Side-chain replacements in a nanobody against a reverse transcriptase zinc-binding domain-containing protein

The target is a reverse transcriptase zinc-binding domain-containing protein from Absidia glauca, possibly just one domain of it.

Target sequence: MWYKAMLQKLPTRLLFHQMGIIDSPACLLCRADIEDMDHLLATCSIRWEIWVSALSLYYPDLSFVPSDILTTIQLFPIPSSILNHKRFYTILSTIQWCIWKAYWNFVFDRQPVRLPAILKTVITNVSVLLSPALDTGD

Starting nanobody, numbered sequentially along the chain: QVQLQESGGGLVQPGGSLRLSCAASGSDEEIYIMGWYRQPPGKQREWVATILIEGITKYADSVKGRFAISRDNAKNTVYLQMNDLKPEDTAVYYCNAPHRGRRSWGQGTQVTVSS

Co-folded model of the target and the binder:
């Protein structure tokens, strides 16, 4: 479950630039847009490709836009087509964690973003978190 | 922008088999996930099967054990082997691939299972 007070305090590059700490608010990952909160969570083109790919593994019949993810992170509303809210939050939280780890590895360890590896990690972690028999055949 | 072309549909008797193909073109980048969907007459499009670039597969319960999805990564082509076909499998079959934050659809291929 996302904590709203934590989201308001996430250290975006836009925030650090406004505080005079860094010279540019540009996203280090895509290098094309300003890294505000929405960008850090979902709207980055690199991050959004990961979101769409990972979500299609578990919700192949649904289409998502970035606002769906941003709204759900704030706890409301969950799309009405989603019946199992716990499963949905588990999958979303896992994807967000994997995106965050890919960002960390890219920025601090100079590791390229590799979608197949990220998707394998999502599959593995979701299976563990939805264990034992409640891993609904994902 | 990726372009998807389905083929292999047709008329078949119950218990018969068909093999569908979906070729993806128009992108230099690898397509990590490809899937098959179908739209039965008068019903909404529904998911059938998904395959990842590394061969991991998932199936809808209604087709498990009868359908097999596979891919040829060198050709960016996905196949759906449909065995033991039933009248309820009658539908337009579409392939789909999420790519660059979008989901691309083919034009579809008609499968008709009729006794």
């Amino acid at each position: 479950m996302w904590y709203k007070a934590m989201l308001q305090k996430l250290p975006t590059r836009l925030l650090f630039h406004q505080m005079g700490i860094i010279d540019s608010p540009a996203c280090l990952l895509c290098r094309a847009d300003i890294e505000d909160m929405d960008h850090l969570l979902a709207t980055c083109s690199i991050r959004w490709e990961i979101w769409v790919s990972a979500l299609s593994l578990y919700y192949p019949d649904l289409s998502f836009v970035p606002s769906d993810i941003l709204t759900t992170i704030q706890l409301f509303p969950i799309p009405s087509s989603i019946l199992n809210h716990k499963r949905f939050y588990t999958i979303l939280s896992t994807i967000q964690w994997c995106i965050w780890k890919a960002y960390w590895n890219f920025v601090f360890d100079r590791q390229p973003v590799r979608l197949p590896a990220i998707l394998k990690t999502v599959i593995t972690n979701v299976s563990v978190l939805l264990s034992p028999a409640l891993d609904t055949g994902d | 922008q990726v372009q998807l072309q389905e083929s292999g549909g047709g008329l078949v008797q119950p218990g018969g088999s068909l093999r569908l193909s979906c070729a993806a073109s128009g992108s230099d980048e690898e397509i990590y996930i490809m899937g098959w969907y179908r739209q039965p007459p008068g019903k909404q499009r529904e998911w059938v099967a998904t395959i990842l670039i590394e061969g991991i597969t998932k199936y809808a319960d209604s087709v498990k054990g009868r359908f097999a999805i596979s891919r040829d990564n060198a050709k960016n082509t996905v196949y759906l082997q449909m065995n033991d076909l039933k009248p309820e499998d009658t539908a337009v079959y579409y392939c789909n691939a999420p790519h660059r934050g979008r989901r691309s659809w083919g034009q579809g291929t008609q499968v008709t299972v009729s006794s």

All structures and binding changes here are computed predictions, not measurements.

The first trial is Y32M, in CDR1 of the binder, where Tyr32 packs against the target's Leu115 and Pro116. After Y32M, the binder is predicted to hold the target more loosely than the running best, which is the starting design. The variant has no reliable pose. In this setting, a broad ring probably covers the two nonpolar residues better than a thin, flexible chain does.

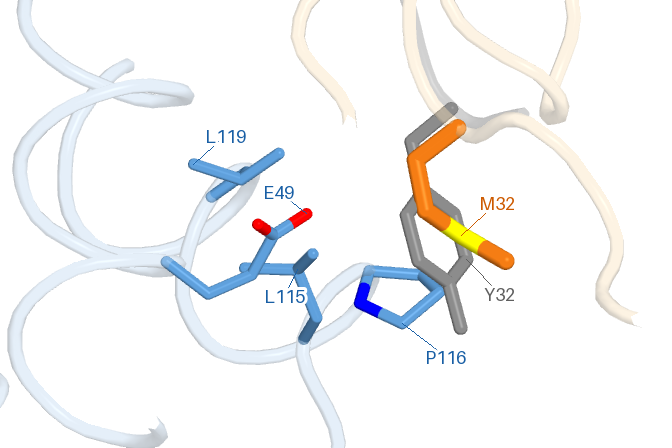
Y32M near target Leu115, Pro116 and Leu119, with the old side chain gray, the new one orange and target residues blue. The close-ups each come from a single predicted structure, whose polar contacts are dashed; the text counts only contacts that most of the models share.

Trial 2, I33T, changes the neighboring binder residue, which rests against target Leu57 and Leu119. Per the model, I33T probably impairs recognition of the target, so Ile33 stays. The model cannot place this variant with confidence. Threonine is smaller and carries a hydroxyl, which likely makes it a poor partner for two leucines.

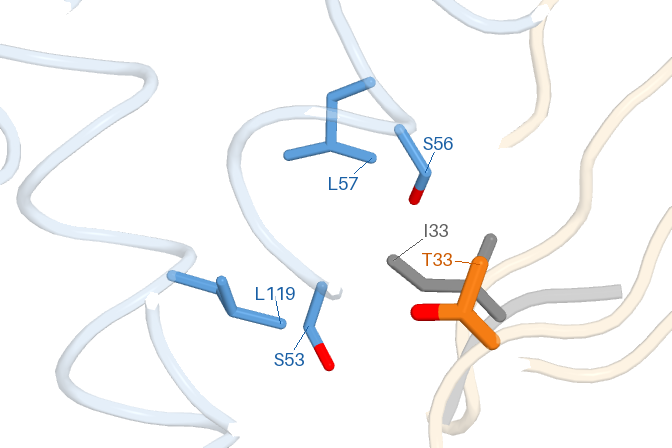
I33T with target Ser53, Ser56, Leu57 and Leu119.

Trial 3 is I56W in CDR2, where the binder's Ile56 only grazes target Ile123. The predicted effect is an impairment, and the replacement is dropped. No dependable pose emerges. Tryptophan may be too bulky here, since a light contact does not guarantee an empty pocket.

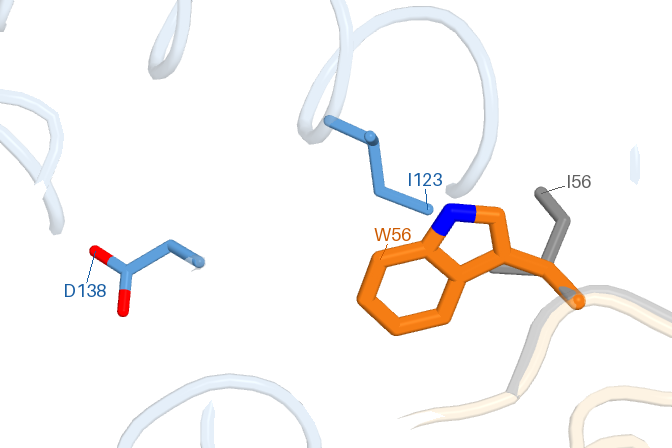
I56W laid onto the earlier design's pose, with target Ile123 and Asp138.

Trial 4, E54D, shortens a CDR2 side chain that lies against target Pro116 and Lys120. The variant shows parity in predicted affinity, and the running best stands. Asp54 just brushes Lys120. Elsewhere, binder Arg100 gains a backbone hydrogen bond to target Glu49, while binder Arg103 loses its bond to the backbone of target Leu62. Keeping a negative charge near the lysine may matter more than the packing.

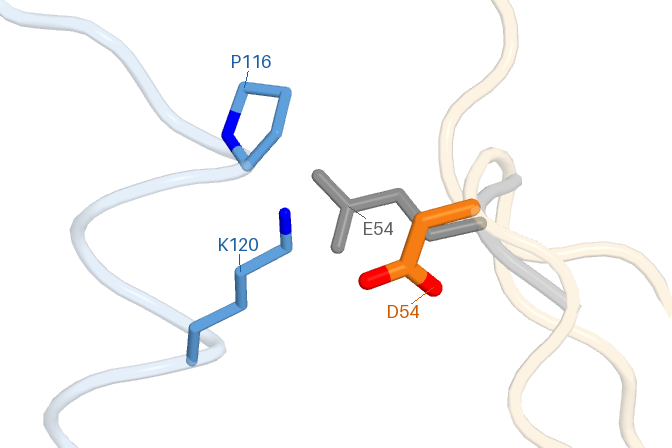
E54D with target Pro116 and Lys120.

Trial 5, E54V, puts a nonpolar residue in place of the same glutamate beside target Pro116 and Lys120. Compared with the running best, predicted binding is weaker, so Glu54 remains. The placement of the variant is uncertain. Taken with aspartate, this suggests that the position favors an acid, although valine's branched shape could also be at fault.

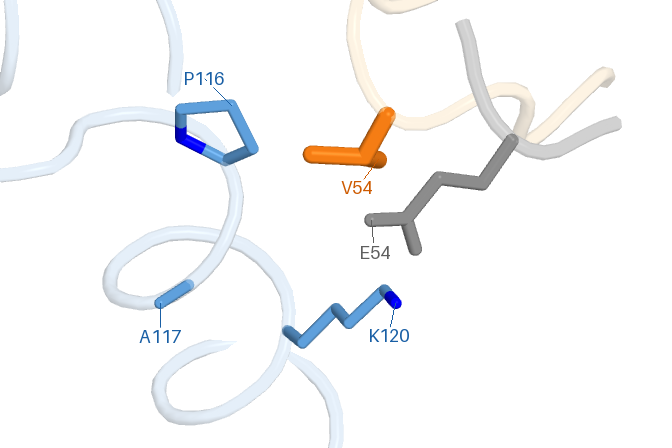
E54V with target Pro116, Ala117 and Lys120.

Trial 6 is R103I in CDR3, where Arg103 hydrogen-bonds to the backbone of target Pro60 and Leu62. The binder bearing R103I is expected to engage the target about as tightly as the running best does, and it is not adopted. Ile103 makes only glancing contact with target Val52. The arginine's bonds may add little overall, perhaps because they replace bonds to water.

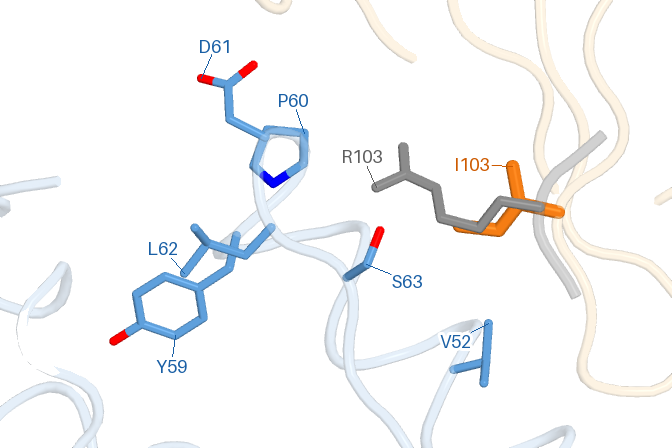
R103I with target Val52 and the stretch from Tyr59 to Ser63.

Trial 7, K58Y, replaces a CDR2 lysine that hydrogen-bonds to the backbone of target Leu57. After K58Y, the modelled hold on the target is looser than that of the running best, and the lysine is kept. The variant settles into no clear pose. A rigid ring probably cannot reach the backbone as the flexible lysine does.

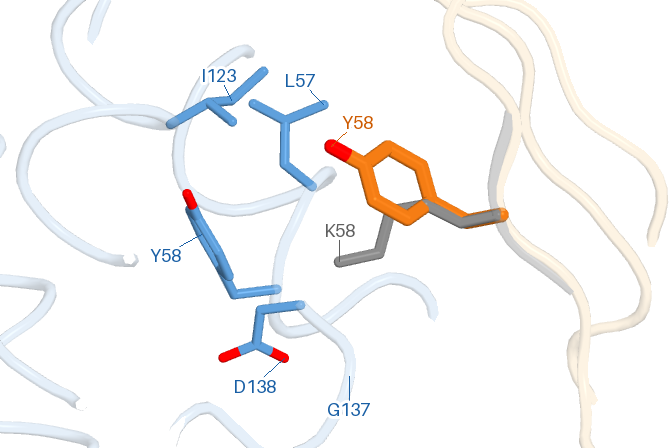
K58Y laid onto the earlier design's pose, with target Leu57, Tyr58 and Ile123.

Trial 8 is I33L, at the CDR1 isoleucine that packs against target Leu57 and Leu119. Per the model, I33L probably enhances recognition of the target, and it becomes the running best. Leu33 packs against target Ser56 and Leu57. Unlike threonine, leucine keeps the full nonpolar bulk, and its more distant branch point may fit this helix better in the current pose.

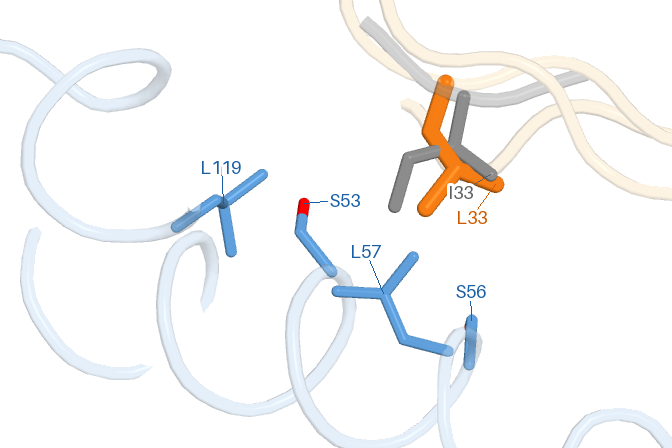
I33L with target Ser53, Ser56, Leu57 and Leu119.

Trial 9, G101N, adds a side chain in CDR3, where Gly101 now makes only slight contact with target Trp48 and Val52. The prediction is an impairment, so Gly101 stays. No trustworthy pose is available to explain it. The loop, as it sits here, may rely on glycine's small size or backbone freedom.

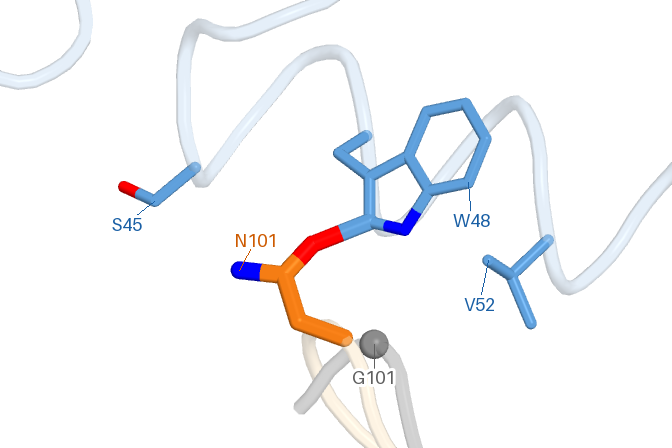
G101N with target Ser45, Trp48 and Val52.

Trial 10 is P98L, also in CDR3, where the proline lightly touches target Val52 and Ser56. The variant shows a large gain in predicted affinity and takes over as the running best. Leu98 packs against target Val52 and Ser53. Binder Arg103 gains a hydrogen bond to target Ser56 and loses the one to the Pro60 backbone, while binder Leu33 eases away from Ser56 and Leu57. Leucine probably fills space that proline left open, and removing the proline ring may also let the loop settle differently.

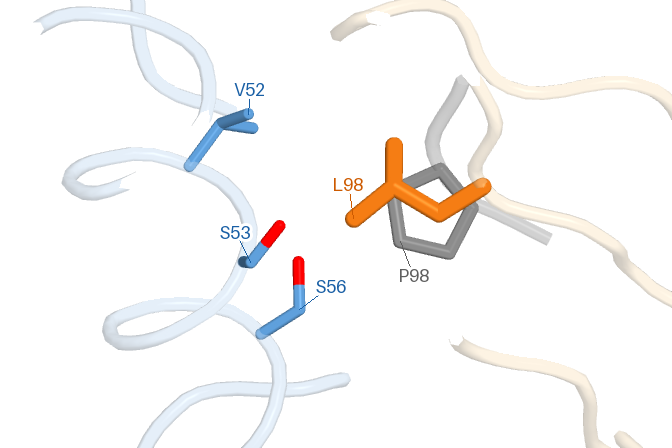
P98L with target Val52, Ser53 and Ser56.

Trial 11, Y32R, returns to the binder's Tyr32, which now covers target Leu115, Pro116 and Leu119. Against the running best, predicted binding is far weaker, and Tyr32 is retained. The model finds no convincing pose. As long as position 32 faces this nonpolar patch, a charged group is probably a poor substitute for the ring.

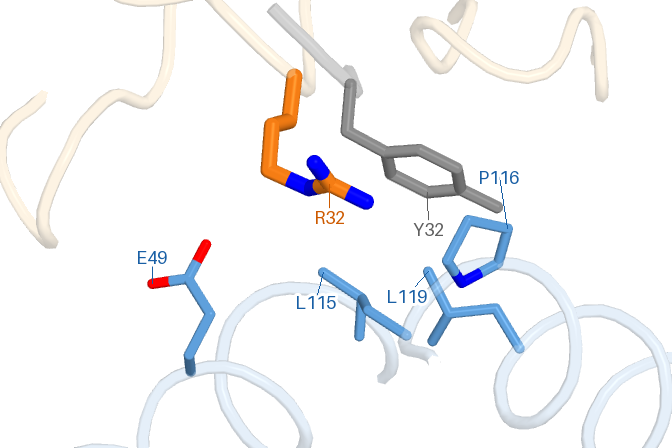
Y32R with target Glu49, Leu115, Pro116 and Leu119.

Trial 12 applies G101N to the binder that now carries Leu98, with Gly101 skimming target Glu49 and Val52. The binder bearing G101N is predicted to engage the target less tightly than the running best does, and it is set aside. Asn101 packs against target Trp48, Glu49 and Val52 and hydrogen-bonds to the Glu49 backbone. These added contacts do not explain the loss, which might come from loop strain or from shielding a polar group from water.

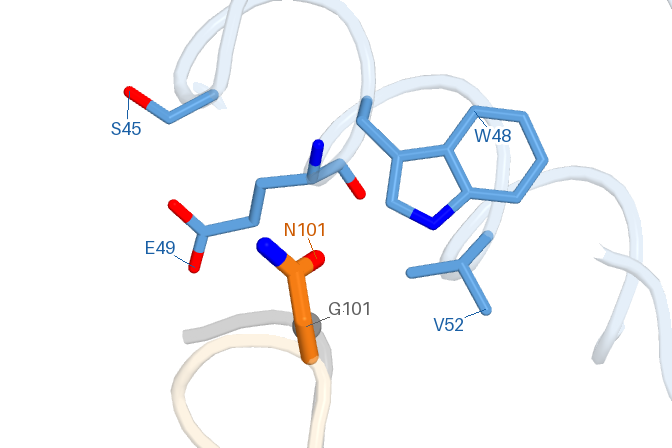
G101N with target Ser45, Trp48, Glu49 and Val52.

Trial 13 is Y32S/T50S/L52F/I56L. Binder Tyr32 covers target Leu115, Pro116 and Leu119. In CDR2, Thr50 grazes target Leu57, Leu52 packs against it, and Ile56 brushes target Ile123. After these replacements, the binder is expected to hold the target more loosely than the running best does, so none is kept. Ser32 hardly reaches Leu115, and Ser50 has no steady contact. Phe52 packs against Leu57, Leu119 and Ile123, and Leu56 against Ile123. Losing the tyrosine's coverage may outweigh the extra CDR2 packing, but the four effects cannot be separated.

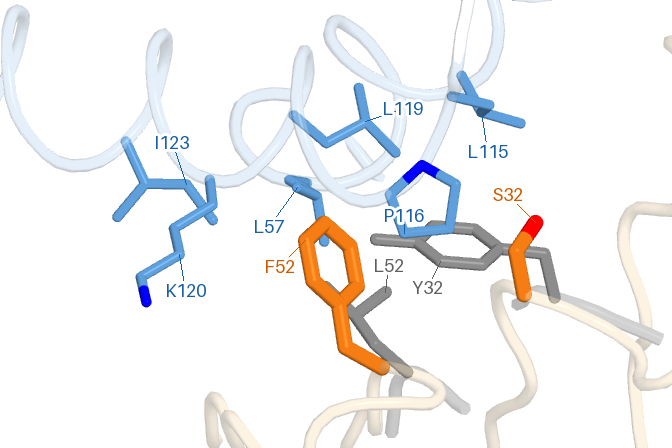
L52F and Y32S with target Leu57, Leu115, Pro116, Leu119 and Ile123.

Trial 14, E29K, reverses a charge in CDR1. Binder Glu29 lay near the like-charged target Glu49 in the starting design but now has no steady contact. Per the model, E29K probably leaves recognition intact, and the running best is unchanged. Lys29 also makes no lasting contact, which likely explains why its charge matters little.

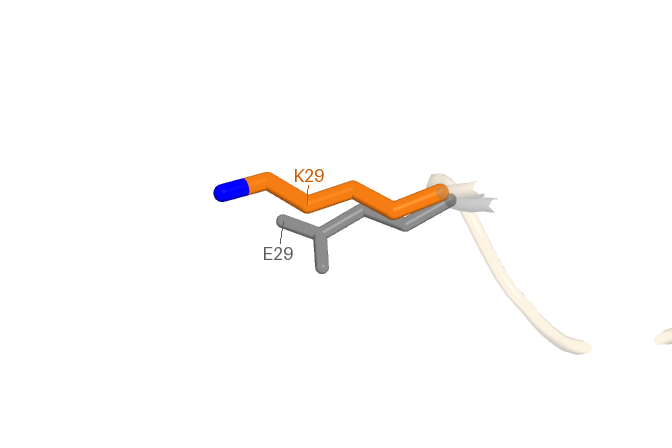
E29K, with no target residue close enough to be drawn.

Trial 15 is Y32M/L33I/I56K/R100Q. Binder Tyr32 lies on target Leu115, Pro116 and Leu119, and Leu33 skims target Ser53, Ser56 and Leu57. Binder Ile56 grazes target Ile123, and Arg100 makes a backbone hydrogen bond to target Glu49. The predicted result is an impairment, and the set is dropped. Met32 keeps Leu115 and Pro116 but loses Leu119, Ile33 packs against Ser53, and Lys56 against Ile123. Gln100 preserves the backbone bond, while binder Arg103 loses its bond to Ser56. Thinner coverage at position 32 would agree with trial 1, though any of the four could contribute.

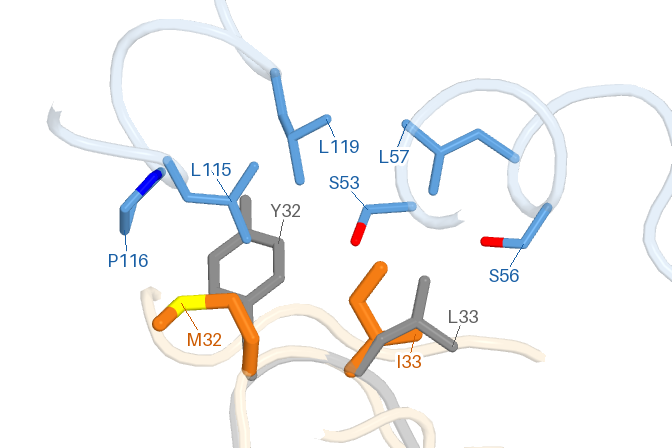
Y32M and L33I with target Ser53, Ser56, Leu57, Leu115, Pro116 and Leu119.

Trial 16 is E29K/Y32R/L33I/G101N. Binder Glu29 has no steady contact, and Tyr32 covers target Leu115, Pro116 and Leu119. Binder Leu33 skims target Ser53, Ser56 and Leu57, and Gly101 skims target Glu49 and Val52. The variant shows a gain in predicted affinity and becomes the running best.

The pose shifts. Arg32 now hydrogen-bonds to target Ser53, Ile33 packs against target Val52 and Ser56, and Asn101 hydrogen-bonds to target Trp48, while Lys29 remains free. Binder Thr50, Leu52 and Ile56 gain packing against target Leu57, Ser53 and Leu119, respectively. Binder Leu98 loses its packing against Val52 and Ser53, and binder Trp47 loses its backbone bond to target Asp61. Y32R and G101N were each unfavorable alone, so the gain probably depends on the new pose, which gives arginine a polar partner. No single replacement can take the credit.

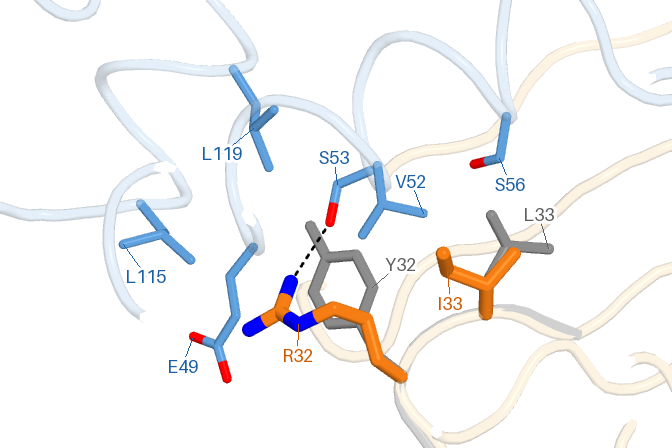
Y32R and L33I, with the old binder laid onto the new pose, among target Glu49, Val52, Ser53, Ser56, Leu115 and Leu119.

This design is the overall best, with a confidently modelled interface and predicted binding far stronger than at the start. Since position 33 is isoleucine again, it differs from the start by E29K/Y32R/P98L/G101N.

Final sequence: QVQLQESGGGLVQPGGSLRLSCAASGSDKEIRIMGWYRQPPGKQREWVATILIEGITKYADSVKGRFAISRDNAKNTVYLQMNDLKPEDTAVYYCNALHRNRRSWGQGTQVTVSS

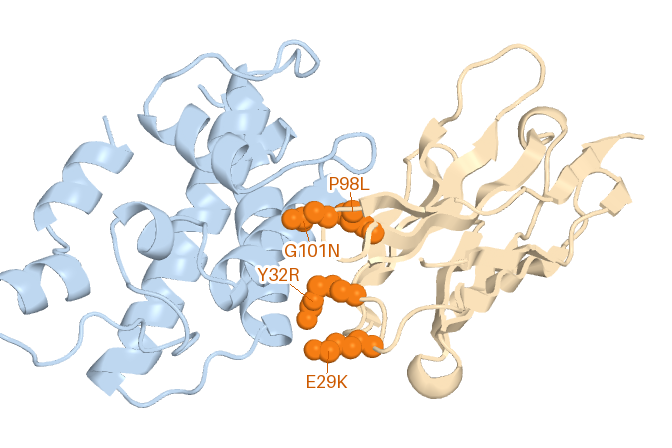
The whole final complex, with the target pale blue, the binder pale orange and side chains that differ from the start as orange spheres.

The predictions favor nonpolar packing along the target helix bearing Val52, Ser53, Ser56 and Leu57, supplied by isoleucine or leucine at binder position 33 along with Thr50 and Leu52. Leucine at binder position 98 gives the largest predicted gain, although its packing does not survive the shift in pose. Near target Pro116, Leu119 and Lys120, the model favors an acid at binder position 54 and the moderate bulk of Ile56. Binder Lys58 lies against target Leu57 and Tyr58 and appears worth keeping, despite the nearby positive charge of target Arg87. Framework Tyr37 and Trp47 hold the target loop at Pro60. Binder Arg103 also bonds to that loop but seems replaceable, and the charge at position 29 matters little alone.

Binder positions 32 and 101 depend on context. In the earlier pose the predictions favor tyrosine over the target's Leu115 patch and glycine in CDR3, while the shifted pose accommodates arginine and asparagine bonded to target Ser53 and Trp48. They disfavor introducing either of those alone, as well as Met32, Thr33, Val54, Trp56 and Tyr58 as single replacements in the binder.